The target is the copper chaperone PCu(A)C from a member of the Thermodesulfobacteriota, and the sequence shown may be only one domain of it. The site lies mostly on β-strands, where Val40, Val75, Val80, Met83, Met107 and Ile109 offer greasy surface beside the positive charge of Arg32. Loops at its edge add Pro35, Thr38, Ser39, Pro101 and Gly102. The binder is a nanobody, a single antibody domain that reaches its target mainly through three loops, CDR1 to CDR3. Both chains are numbered sequentially from their first residue.

Target sequence: MKKTILPLILFFALARFSYAEDSIVISDAWVREVPPGTSVSAVYMTIENKGKYDDKLISMSSDVAESTELHMSKVDENGVATMEMIKILDLPRGEAVEFKPGGMHIMLIGLKESLVGKDSVKLNLKFEKSEVVEVKAPVKSTKNSGSGHHH

Starting binder, the first template: QVQLVESGGGLVQPGGSLRLSCAASGFTFYDYSMGWFRQDPGKEREFVAALLFVDDFPAYADSVKGRFTISRDNAKNTLYLQMNNPKPEDTAVYYCARVAPYKYDTRLSGIDYWGQGTQVTVSS

A model of the two together, with the target as the first chain:
């Protein structure tokens, strides 16, 4: 009787922690490689909220940068381009938000190290409701290694 | 000292091509949005094209889309405007411009440094 109660209590406690499933799915994450001496770069990804509830992205961080900001680039019908900081991004349930060149992107500001030849950058994404997500974003070169393609 | 020096202006025939260059110095070139503006006498400068920081996403005024191409060469600290199929309406002084640090826009109030300009004349 006492032996069976102890395993059951432990299973119930572990079962509760085992149900902390991520409802936020990150895909196609990458970081733009920038020339040496460049102080900023950008992170791109798709964030999908597969959960039951609306959520929000409320902050980001990375050890490679002094700070991070979410930005949106826009071009109006007259060709005027603007870039605005987004403090909080809504993540409606069942929807995906894409960060891409010419749209939304995460700025890495005050780079502490060169990204040249680095395999990946880690980011932590903090949400209003979901647990923190660690993203490992591959660094992608912005130049062709073949270099003759402009001829 | 920030400097922007345009070159490559001149006379061009309609349907021809011309390449403008802007040599930049005194700042970390890759860290900034860069653009081209143009001006007729007695008018305000108007937006032509920009490379938006940080991804070099190109933005164009509707009047030049499909005809003009903006690019930069970070090894040479040089901004380019390739002008294909120019029209007489493209005749203007062309200015290289640096957009103030991120969170700014390509409106005139968003520009913190200008070049001296280069004349482009498209024969009619």
């Amino acid at each position: 009787m006492k032996k069976t109660i102890l395993p059951l209590i432990l299973f119930f406690a572990l079962a509760r922690f085992s149900y902390a499933e991520d409802s936020i799915v990150i895909s196609d994450a990458w970081v733009r490689e920038v020339p040496p001496g460049t102080s900023v770069s950008a992170v791109y990804m798709t964030i999908e909220n597969k959960g039951k509830y609306d959520d929000k992205l409320i902050s980001m961080s990375s050890d490679v940068a002094e700070s991070t900001e979410l930005h949106m680039s826009k071009v109006d019908e007259n060709g005027v381009a603007t870039m605005e900081m987004i403090k909080i991004l809504d993540l409606p349930r069942g929807e995906a938000v894409e960060f891409k060149p010419g749209g939304m992107h995460i700025m890495l500001i005050g780079l502490k190290e060169s990204l040249v030849g680095k395999d990946s950058v880690k980011l932590n994404l903090k949400f209003e409701k979901s647990e923190v997500v660690e993203v490992k974003a591959p660094v992608k070169s912005t130049k062709n290694s073949g270099s003759g393609h402009h001829h | 000292q920030v400097q922007l020096v345009e070159s490559g202006g001149g006379l061009v025939q309609p349907g021809g091509s011309l390449r403008l260059s802007c040599a930049a110095s005194g700042f970390t070139f890759y860290d900034y949005s860069m653009g081209w503006f143009r001006q007729d006498p007695g008018k305000e400068r108007e937006f032509v094209a920009a490379l938006l920081f940080v991804d070099d996403f190109p933005a164009y005024a509707d009047s030049v889309k499909g005809r003009f191409t903006i690019s930069r060469d970070n090894a040479k600290n040089t901004l380019y405007l390739q002008m294909n199929n120019p029209k007489p309406e493209d005749t203007a002084v062309y200015y290289c411009a640096r957009v103030a640090p991120y969170k700014y826009d390509t409106r005139l109030s968003g520009i913190d440094y200008w070049g001296q300009g280069t004349q482009v004349t498209v024969s009619s």

Every structure and binding outcome here is a model's prediction, not a measurement, and experiments could disagree. Each mutant is compared with the template, the best design so far.

Is p.Asp31Leu deleterious to binding of the target? Yes, it is predicted to be deleterious, by a plain margin, so the template stays as it is. Asp31 sits in CDR1, where it touches the target's Thr38 and hydrogen-bonds to both the side chain and the backbone of Ser39. Leu31 has no reliably predicted placement. The likely reason is that leucine, similar in size but purely hydrophobic, cannot replace those hydrogen bonds.

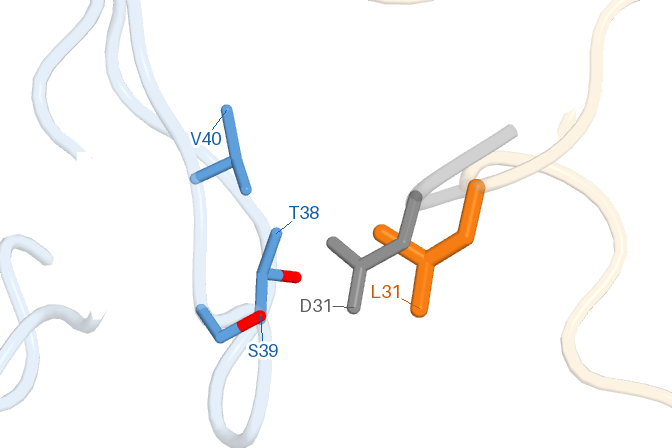
Close-up of p.Asp31Leu, with the old side chain in gray, the new one in orange and target residues Thr38, Ser39 and Val40 in blue. Only one of the repeated predictions is pictured each time, with dashes for its possible hydrogen bonds; some don't hold up in repeat predictions, and the text doesn't count them.

I'd be very thankful if you could tell me whether the p.Asp105His variant loses or gains affinity relative to the template. Neither: its predicted affinity is about the same, and the template is unchanged. Asp105, in CDR3, rests against the target's Thr82, and His105 does likewise. Swapping an acid for an aromatic ring changes little, perhaps because this contact does not depend on the acid's charge.

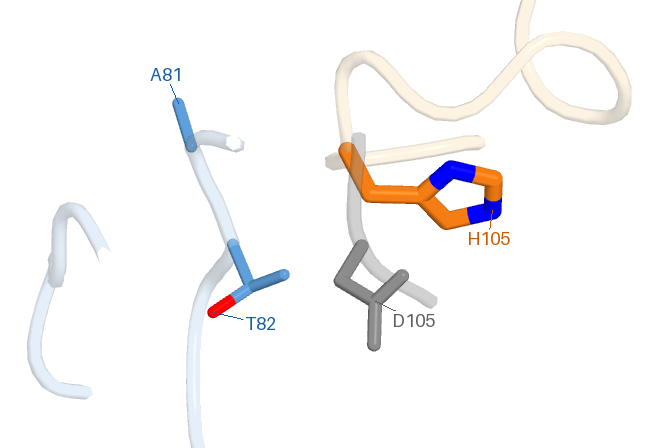
Close-up of p.Asp105His, with target residues Ala81 and Thr82.

Identify the impact of p.Asp31Thr on the binding strength of this binder. Predicted binding strength decreases plainly, and the template stays. The mutation returns to the CDR1 position that meets Thr38 and Ser39. Threonine can hydrogen-bond, yet Thr31, like Leu31, has no dependable modelled position. Together the two mutants suggest that the acidic group itself matters here, not just polarity or size.

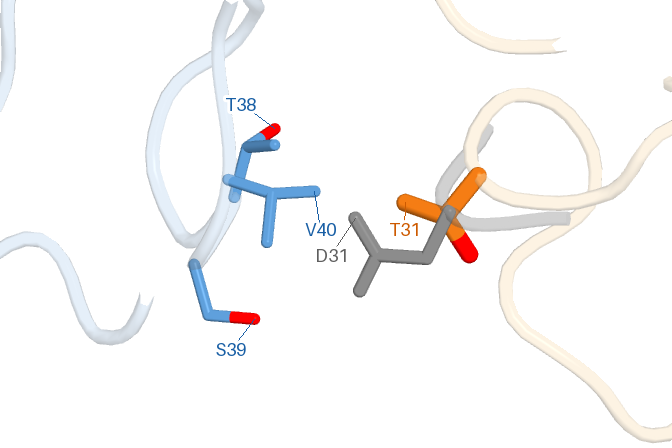
Close-up of p.Asp31Thr, with target residues Thr38, Ser39 and Val40.

Does the p.Asp105Arg variant outperform the template at binding? No, the two are predicted to perform alike, and the template is kept. Arg105 loses the contact with Thr82 and finds no lasting one of its own, while the whole binder shifts. Tyr102 gains a hydrogen bond to the target's His71 and contact with Met83, and Tyr104 reaches Ile109. In exchange, Asp31 loses Thr38 and its hydrogen bond to the Ser39 side chain, and Tyr104 loses its backbone pairing with Met83. These gains and losses may roughly cancel.

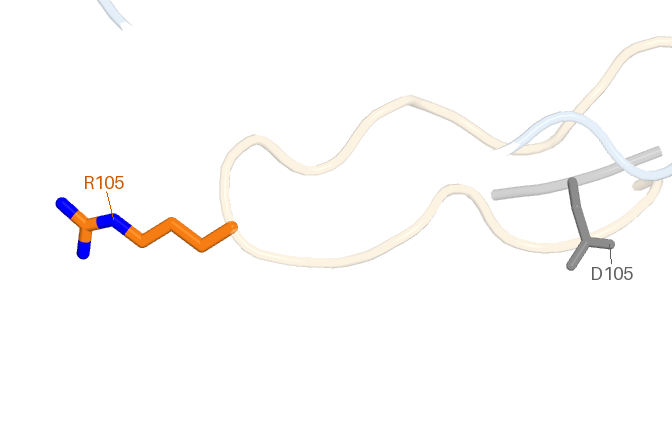
Close-up of p.Asp105Arg, with the old binder laid onto the new pose and no target residue close enough to be drawn.

If p.Tyr102Phe were made, would you call the result a stronger or weaker binder? Neither; it is predicted to be comparable to before, and the template does not change. Tyr102, in CDR3, lies against the target's Ile109. Phe102 lacks only the hydroxyl, yet it shows no steady contact. The unchanged ranking suggests that this template gains little from that hydroxyl.

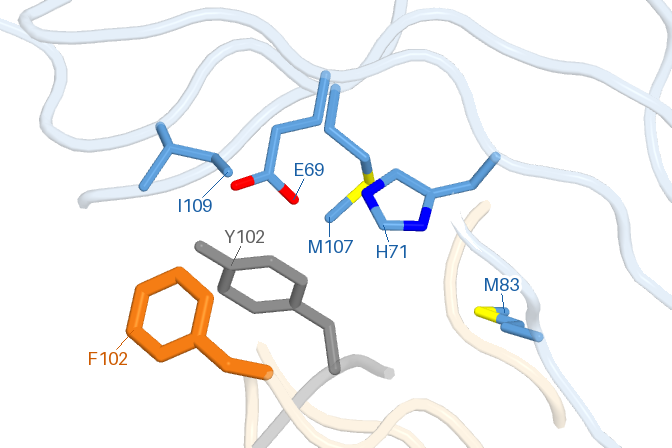
Close-up of p.Tyr102Phe, with target residues Glu69, His71, Met83, Met107 and Ile109.

Summarise the binding consequence of the p.Leu52Asn variant for the target. Binding is predicted to be greatly enhanced, and Asn52 joins the template. Leu52, in CDR2, packs against the target's Ala81; Asn52 instead hydrogen-bonds to Ser73. Nearby, Phe53 and Val54 both gain Met83, and Val54 also reaches His105. Phe47 gives up Gly79, and Val54 gives up Ser41 and Ala42. A polar side chain probably suits Ser73 better than leucine does.

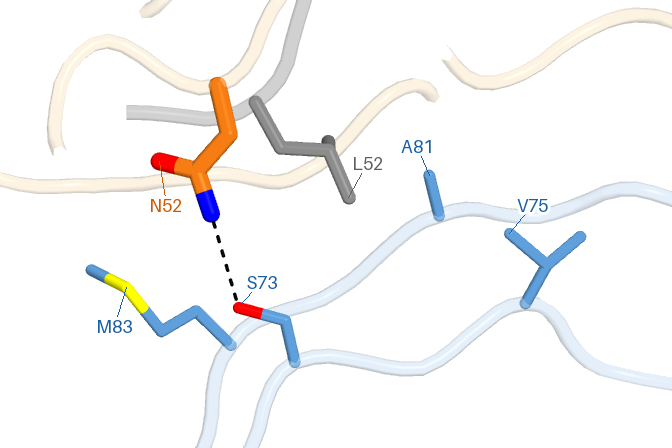
Close-up of p.Leu52Asn, with target residues Ser73, Val75, Ala81 and Met83.

Is p.Tyr30Arg/p.Thr106Ser deleterious to binding of the target? Yes, it is predicted to be strongly deleterious, and neither mutation is kept. In CDR1, Tyr30 hydrogen-bonds to Arg32 and packs against Arg32, Val34 and Pro35. Arg30 instead touches Pro35 and Thr38 and hydrogen-bonds to the backbone of Pro36. In CDR3, Ser106 keeps Thr106's hydrogen bonds with Ala81 but not its packing. The pose also shifts, and Asp31 loses Thr38 and the Ser39 backbone. That weakened acidic anchor may contribute, but the two mutations cannot be separated.

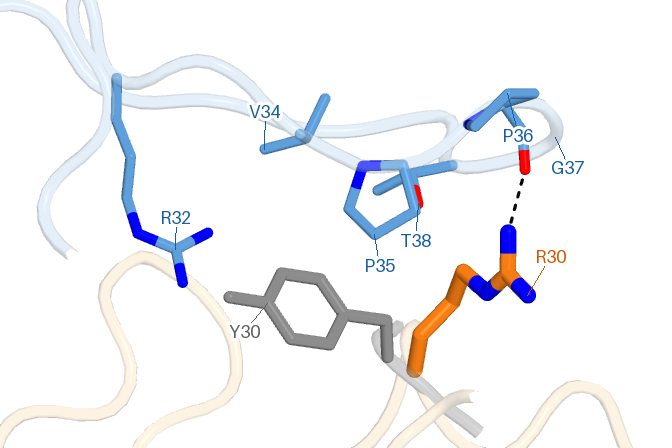
Close-up of p.Tyr30Arg, with target residues Arg32, Val34, Pro35, Pro36, Gly37 and Thr38.

I'd be very thankful if you could tell me whether the p.Asp55Gly/p.Phe57Thr variant loses or gains affinity relative to the template. It is predicted to lose a great deal, so the template stays. Both positions are in CDR2. Asp55 packs on Pro101 and hydrogen-bonds to the backbone of Gly102; Gly55 has only faint contact with Arg32 and Tyr44. Phe57 lies on Pro101 and Gly102, and Thr57 keeps only Gly102. The pair probably suffers from losing an acid and an aromatic ring at the same loop, though their shares are unknown.

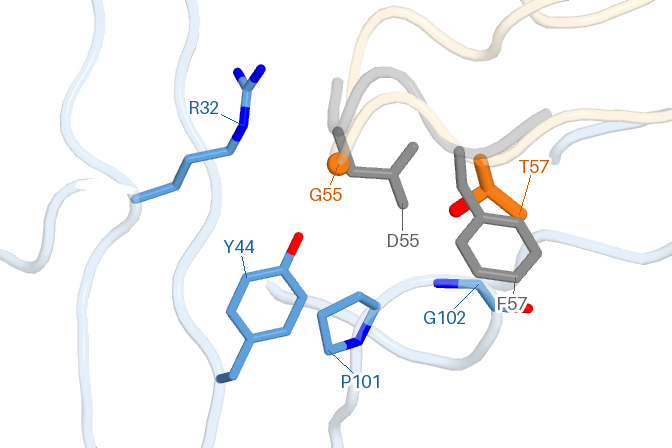
Close-up of p.Asp55Gly/p.Phe57Thr, with target residues Arg32, Tyr44, Pro101 and Gly102.

Identify the impact of p.Phe53Met/p.Thr106Glu on the binding strength of this binder. Predicted binding strength falls sharply, and both mutations are dropped. Phe53, in CDR2, packs on Val40, Met83 and Met107, while its backbone hydrogen-bonds to Arg32. Thr106, in CDR3, packs on Ala81 and hydrogen-bonds to it. Neither Met53 nor Glu106 can be placed with confidence. Glutamate brings bulk and charge to a spot held by a small side chain, which may hurt, but the blame cannot be divided.

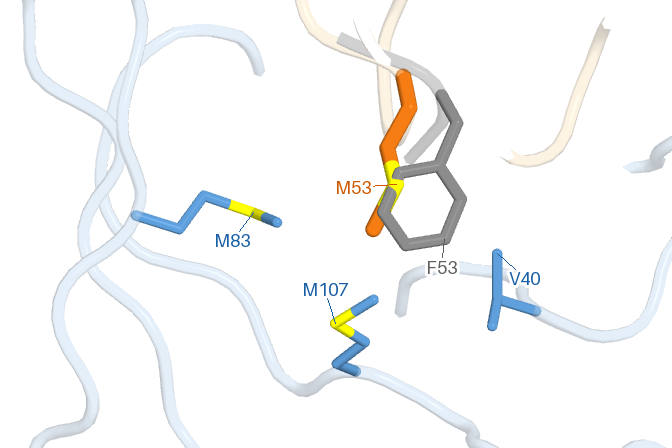
Close-up of p.Phe53Met, with target residues Val40, Met83 and Met107.

Does the p.Tyr30Ser variant outperform the template at binding? Yes, it is predicted to outperform it plainly, and Ser30 is carried forward. Tyr30 contacts Arg32, Val34 and Pro35, whereas Ser30 has a single hydrogen bond to Thr38. Fewer contacts accompany a better ranking, so the contact list alone does not explain the gain. A small polar side chain may simply sit more easily beside Thr38.

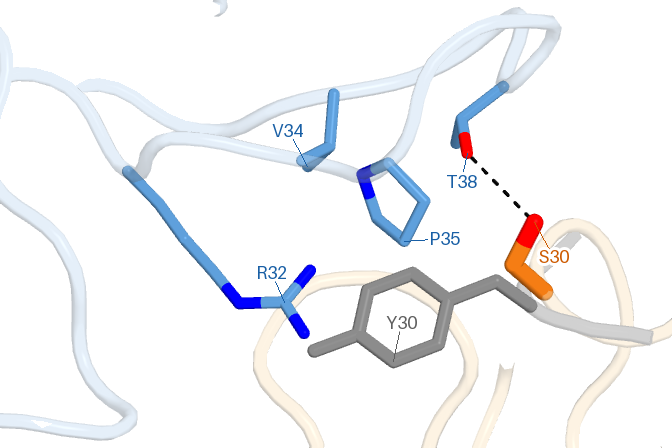
Close-up of p.Tyr30Ser, with target residues Arg32, Val34, Pro35 and Thr38.

If p.Phe53Val/p.Pro101Arg were made, would you call the result a stronger or weaker binder? Stronger, by a plain predicted margin, and both mutations enter the template. Val53 gives up Phe53's packing on Val40, Met83 and Met107 but makes a backbone hydrogen bond to Arg32. In CDR3, Pro101 has no steady contact, while Arg101 hydrogen-bonds to the target's Ser39. Ser30 now packs on Thr38, and Tyr102 on Met107 and Ile109. Arginine's added hydrogen bond is a plausible help, but this pair does not show which mutation matters more.

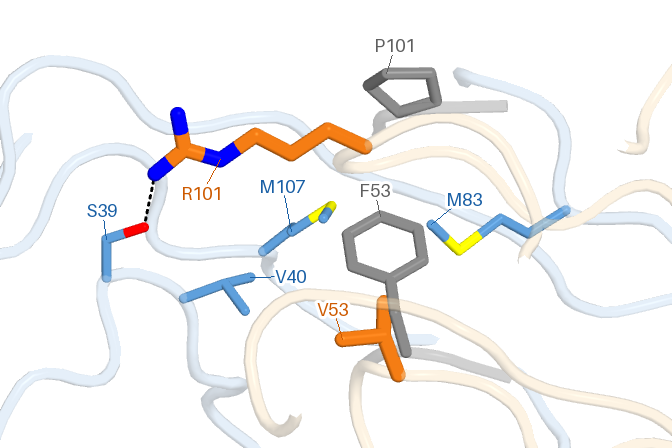
Close-up of p.Phe53Val/p.Pro101Arg, with target residues Ser39, Val40, Met83 and Met107.

Summarise the binding consequence of the p.Val53Tyr variant for the target. Binding is predicted to be greatly reduced, and Val53 stays. Tyr53 does pack on Val40, Met83 and Met107, but the backbone hydrogen bond to Arg32 disappears. So do Asn52's hydrogen bond to Ser73 and the packing of Ser30 on Thr38 and Asp31 on Ser39. The larger side chain may disturb its neighbours in this template, although an earlier one accommodated phenylalanine here.

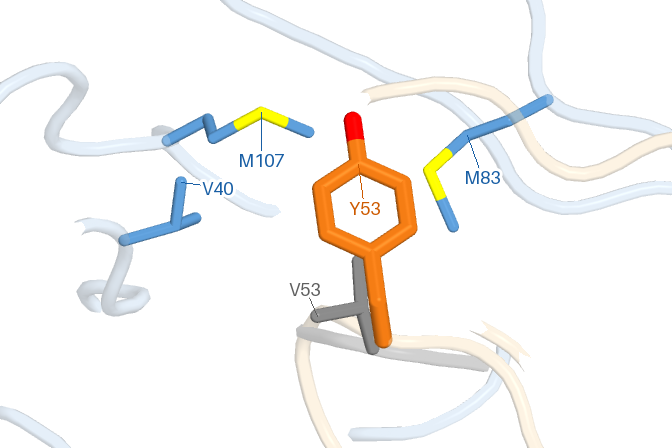
Close-up of p.Val53Tyr, with target residues Val40, Met83 and Met107.

Is p.Asp56Leu/p.Phe57Gly deleterious to binding of the target? Yes, strongly so by prediction, and the template is unchanged. In CDR2, Asp56 forms a salt bridge with Arg32, and Phe57 packs on Pro101 and Gly102. Neither Leu56 nor Gly57 has a trustworthy modelled position. Leucine cannot form a salt bridge and glycine has no side chain to pack, so either loss could contribute; the pair does not separate them.

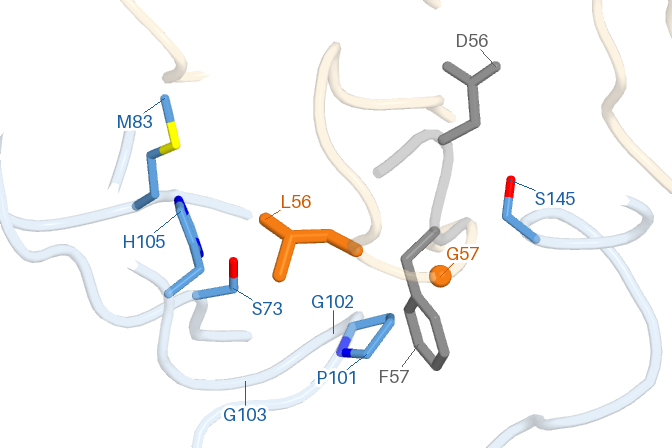
Close-up of p.Asp56Leu/p.Phe57Gly, laid onto the earlier design's pose, with target residues Ser73, Met83, Pro101, Gly102, Gly103, His105 and Ser145.

I'd be very thankful if you could tell me whether the p.Ser30Met variant loses or gains affinity relative to the template. Neither, according to the prediction, so Ser30 remains. Met30 still packs on Pro35 and Thr38 but lacks serine's hydrogen bond to Thr38, and Tyr102 loses Met107. The retained packing may offset the lost polarity.

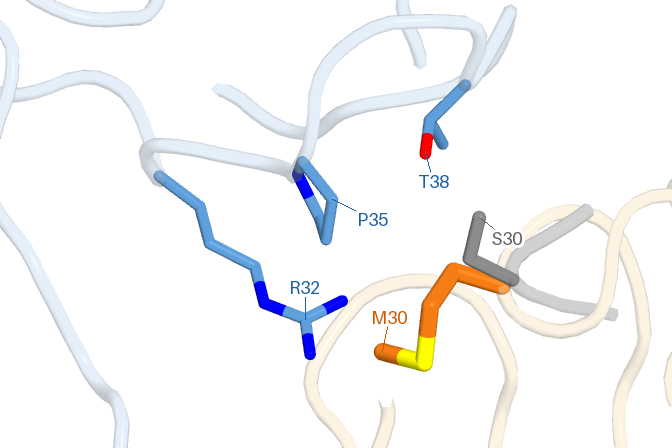
Close-up of p.Ser30Met, with target residues Arg32, Pro35 and Thr38.

Identify the impact of p.Asp31Gly/p.Leu51Val on the binding strength of this binder. Predicted binding strength drops steeply, and neither mutation is adopted. Gly31 loses the hydrogen bonds to Ser39 and keeps only a trace of contact with Thr38. Leu51, in CDR2, has just a faint contact with Gly146, and Val51 has none that lasts. Losing the acid at position 31 is a likely contributor, given the earlier single mutants there, but this pair does not prove it.

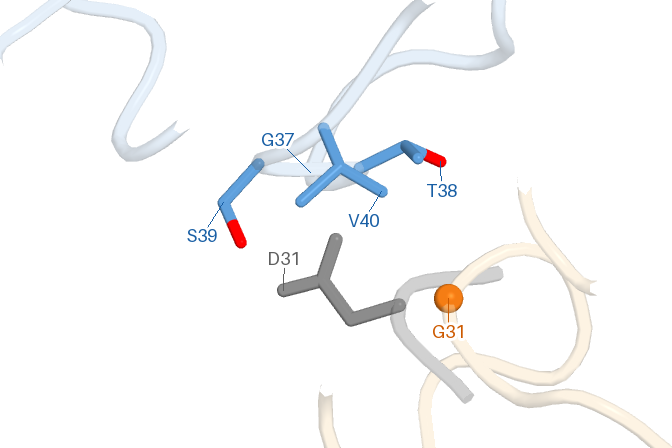
Close-up of p.Asp31Gly, with target residues Gly37, Thr38, Ser39 and Val40.

Does the p.Tyr104Arg variant outperform the template at binding? No, it is predicted to underperform badly, and Tyr104 is retained. Tyr104, in CDR3, packs on Ala81, Thr82 and Met83 and pairs with Met83 through the backbone. Arg104 keeps that pairing and adds a salt bridge with Glu69 and a hydrogen bond to His71. Elsewhere, Val53 loses its backbone bond to Arg32, and Tyr102 its hydrogen bond to Ser39. The new polar contacts evidently do not compensate, perhaps because an aromatic ring suits this surface better than a charged chain.

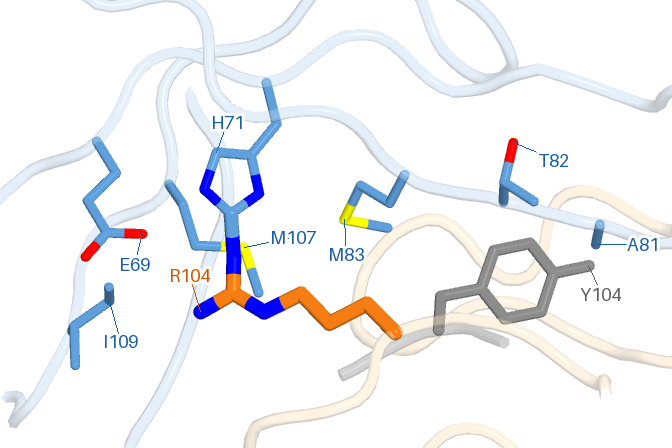
Close-up of p.Tyr104Arg, with target residues Glu69, His71, Ala81, Thr82, Met83, Met107 and Ile109.

The overall best design therefore carries p.Tyr30Ser/p.Leu52Asn/p.Phe53Val/p.Pro101Arg, and it is predicted to bind far better than the starting binder.

Final binder: QVQLVESGGGLVQPGGSLRLSCAASGFTFSDYSMGWFRQDPGKEREFVAALNVVDDFPAYADSVKGRFTISRDNAKNTLYLQMNNPKPEDTAVYYCARVARYKYDTRLSGIDYWGQGTQVTVSS

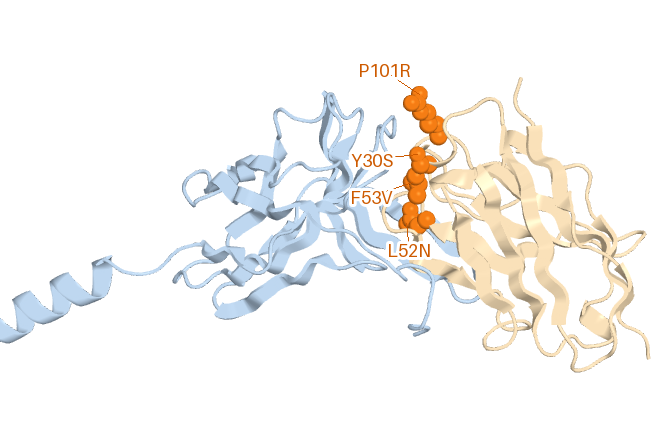
The whole final complex, with the target in pale blue, the binder in pale orange and the side chains that differ from the start as orange spheres.

What does this target want from a binder? The predictions favor an acid at position 31, facing Thr38 and Ser39: leucine and threonine both weaken it, and glycine does so within a pair. They favor a polar asparagine at 52, within reach of Ser73. At 30, serine improves on tyrosine and methionine matches it, while arginine appears only in a failed pair. At 53, valine is clearly preferred to tyrosine in the final setting; its advantage over phenylalanine comes bundled with Arg101, whose hydrogen bond to Ser39 is promising but untested alone.

Asp55, Asp56 and Phe57 are best left in place, as they meet Arg32, Pro101 and Gly102, though only paired changes probe them. Tyr104 should stay aromatic rather than become arginine, and Thr106 is safest kept, with the same doubt about pairs. Positions 102 and 105 look more forgiving, but they were varied only in the starting binder. Above all, the predictions advise against giving up the acid at 31, or trading the ring at 104 for charge, even when new contacts seem to pay for it.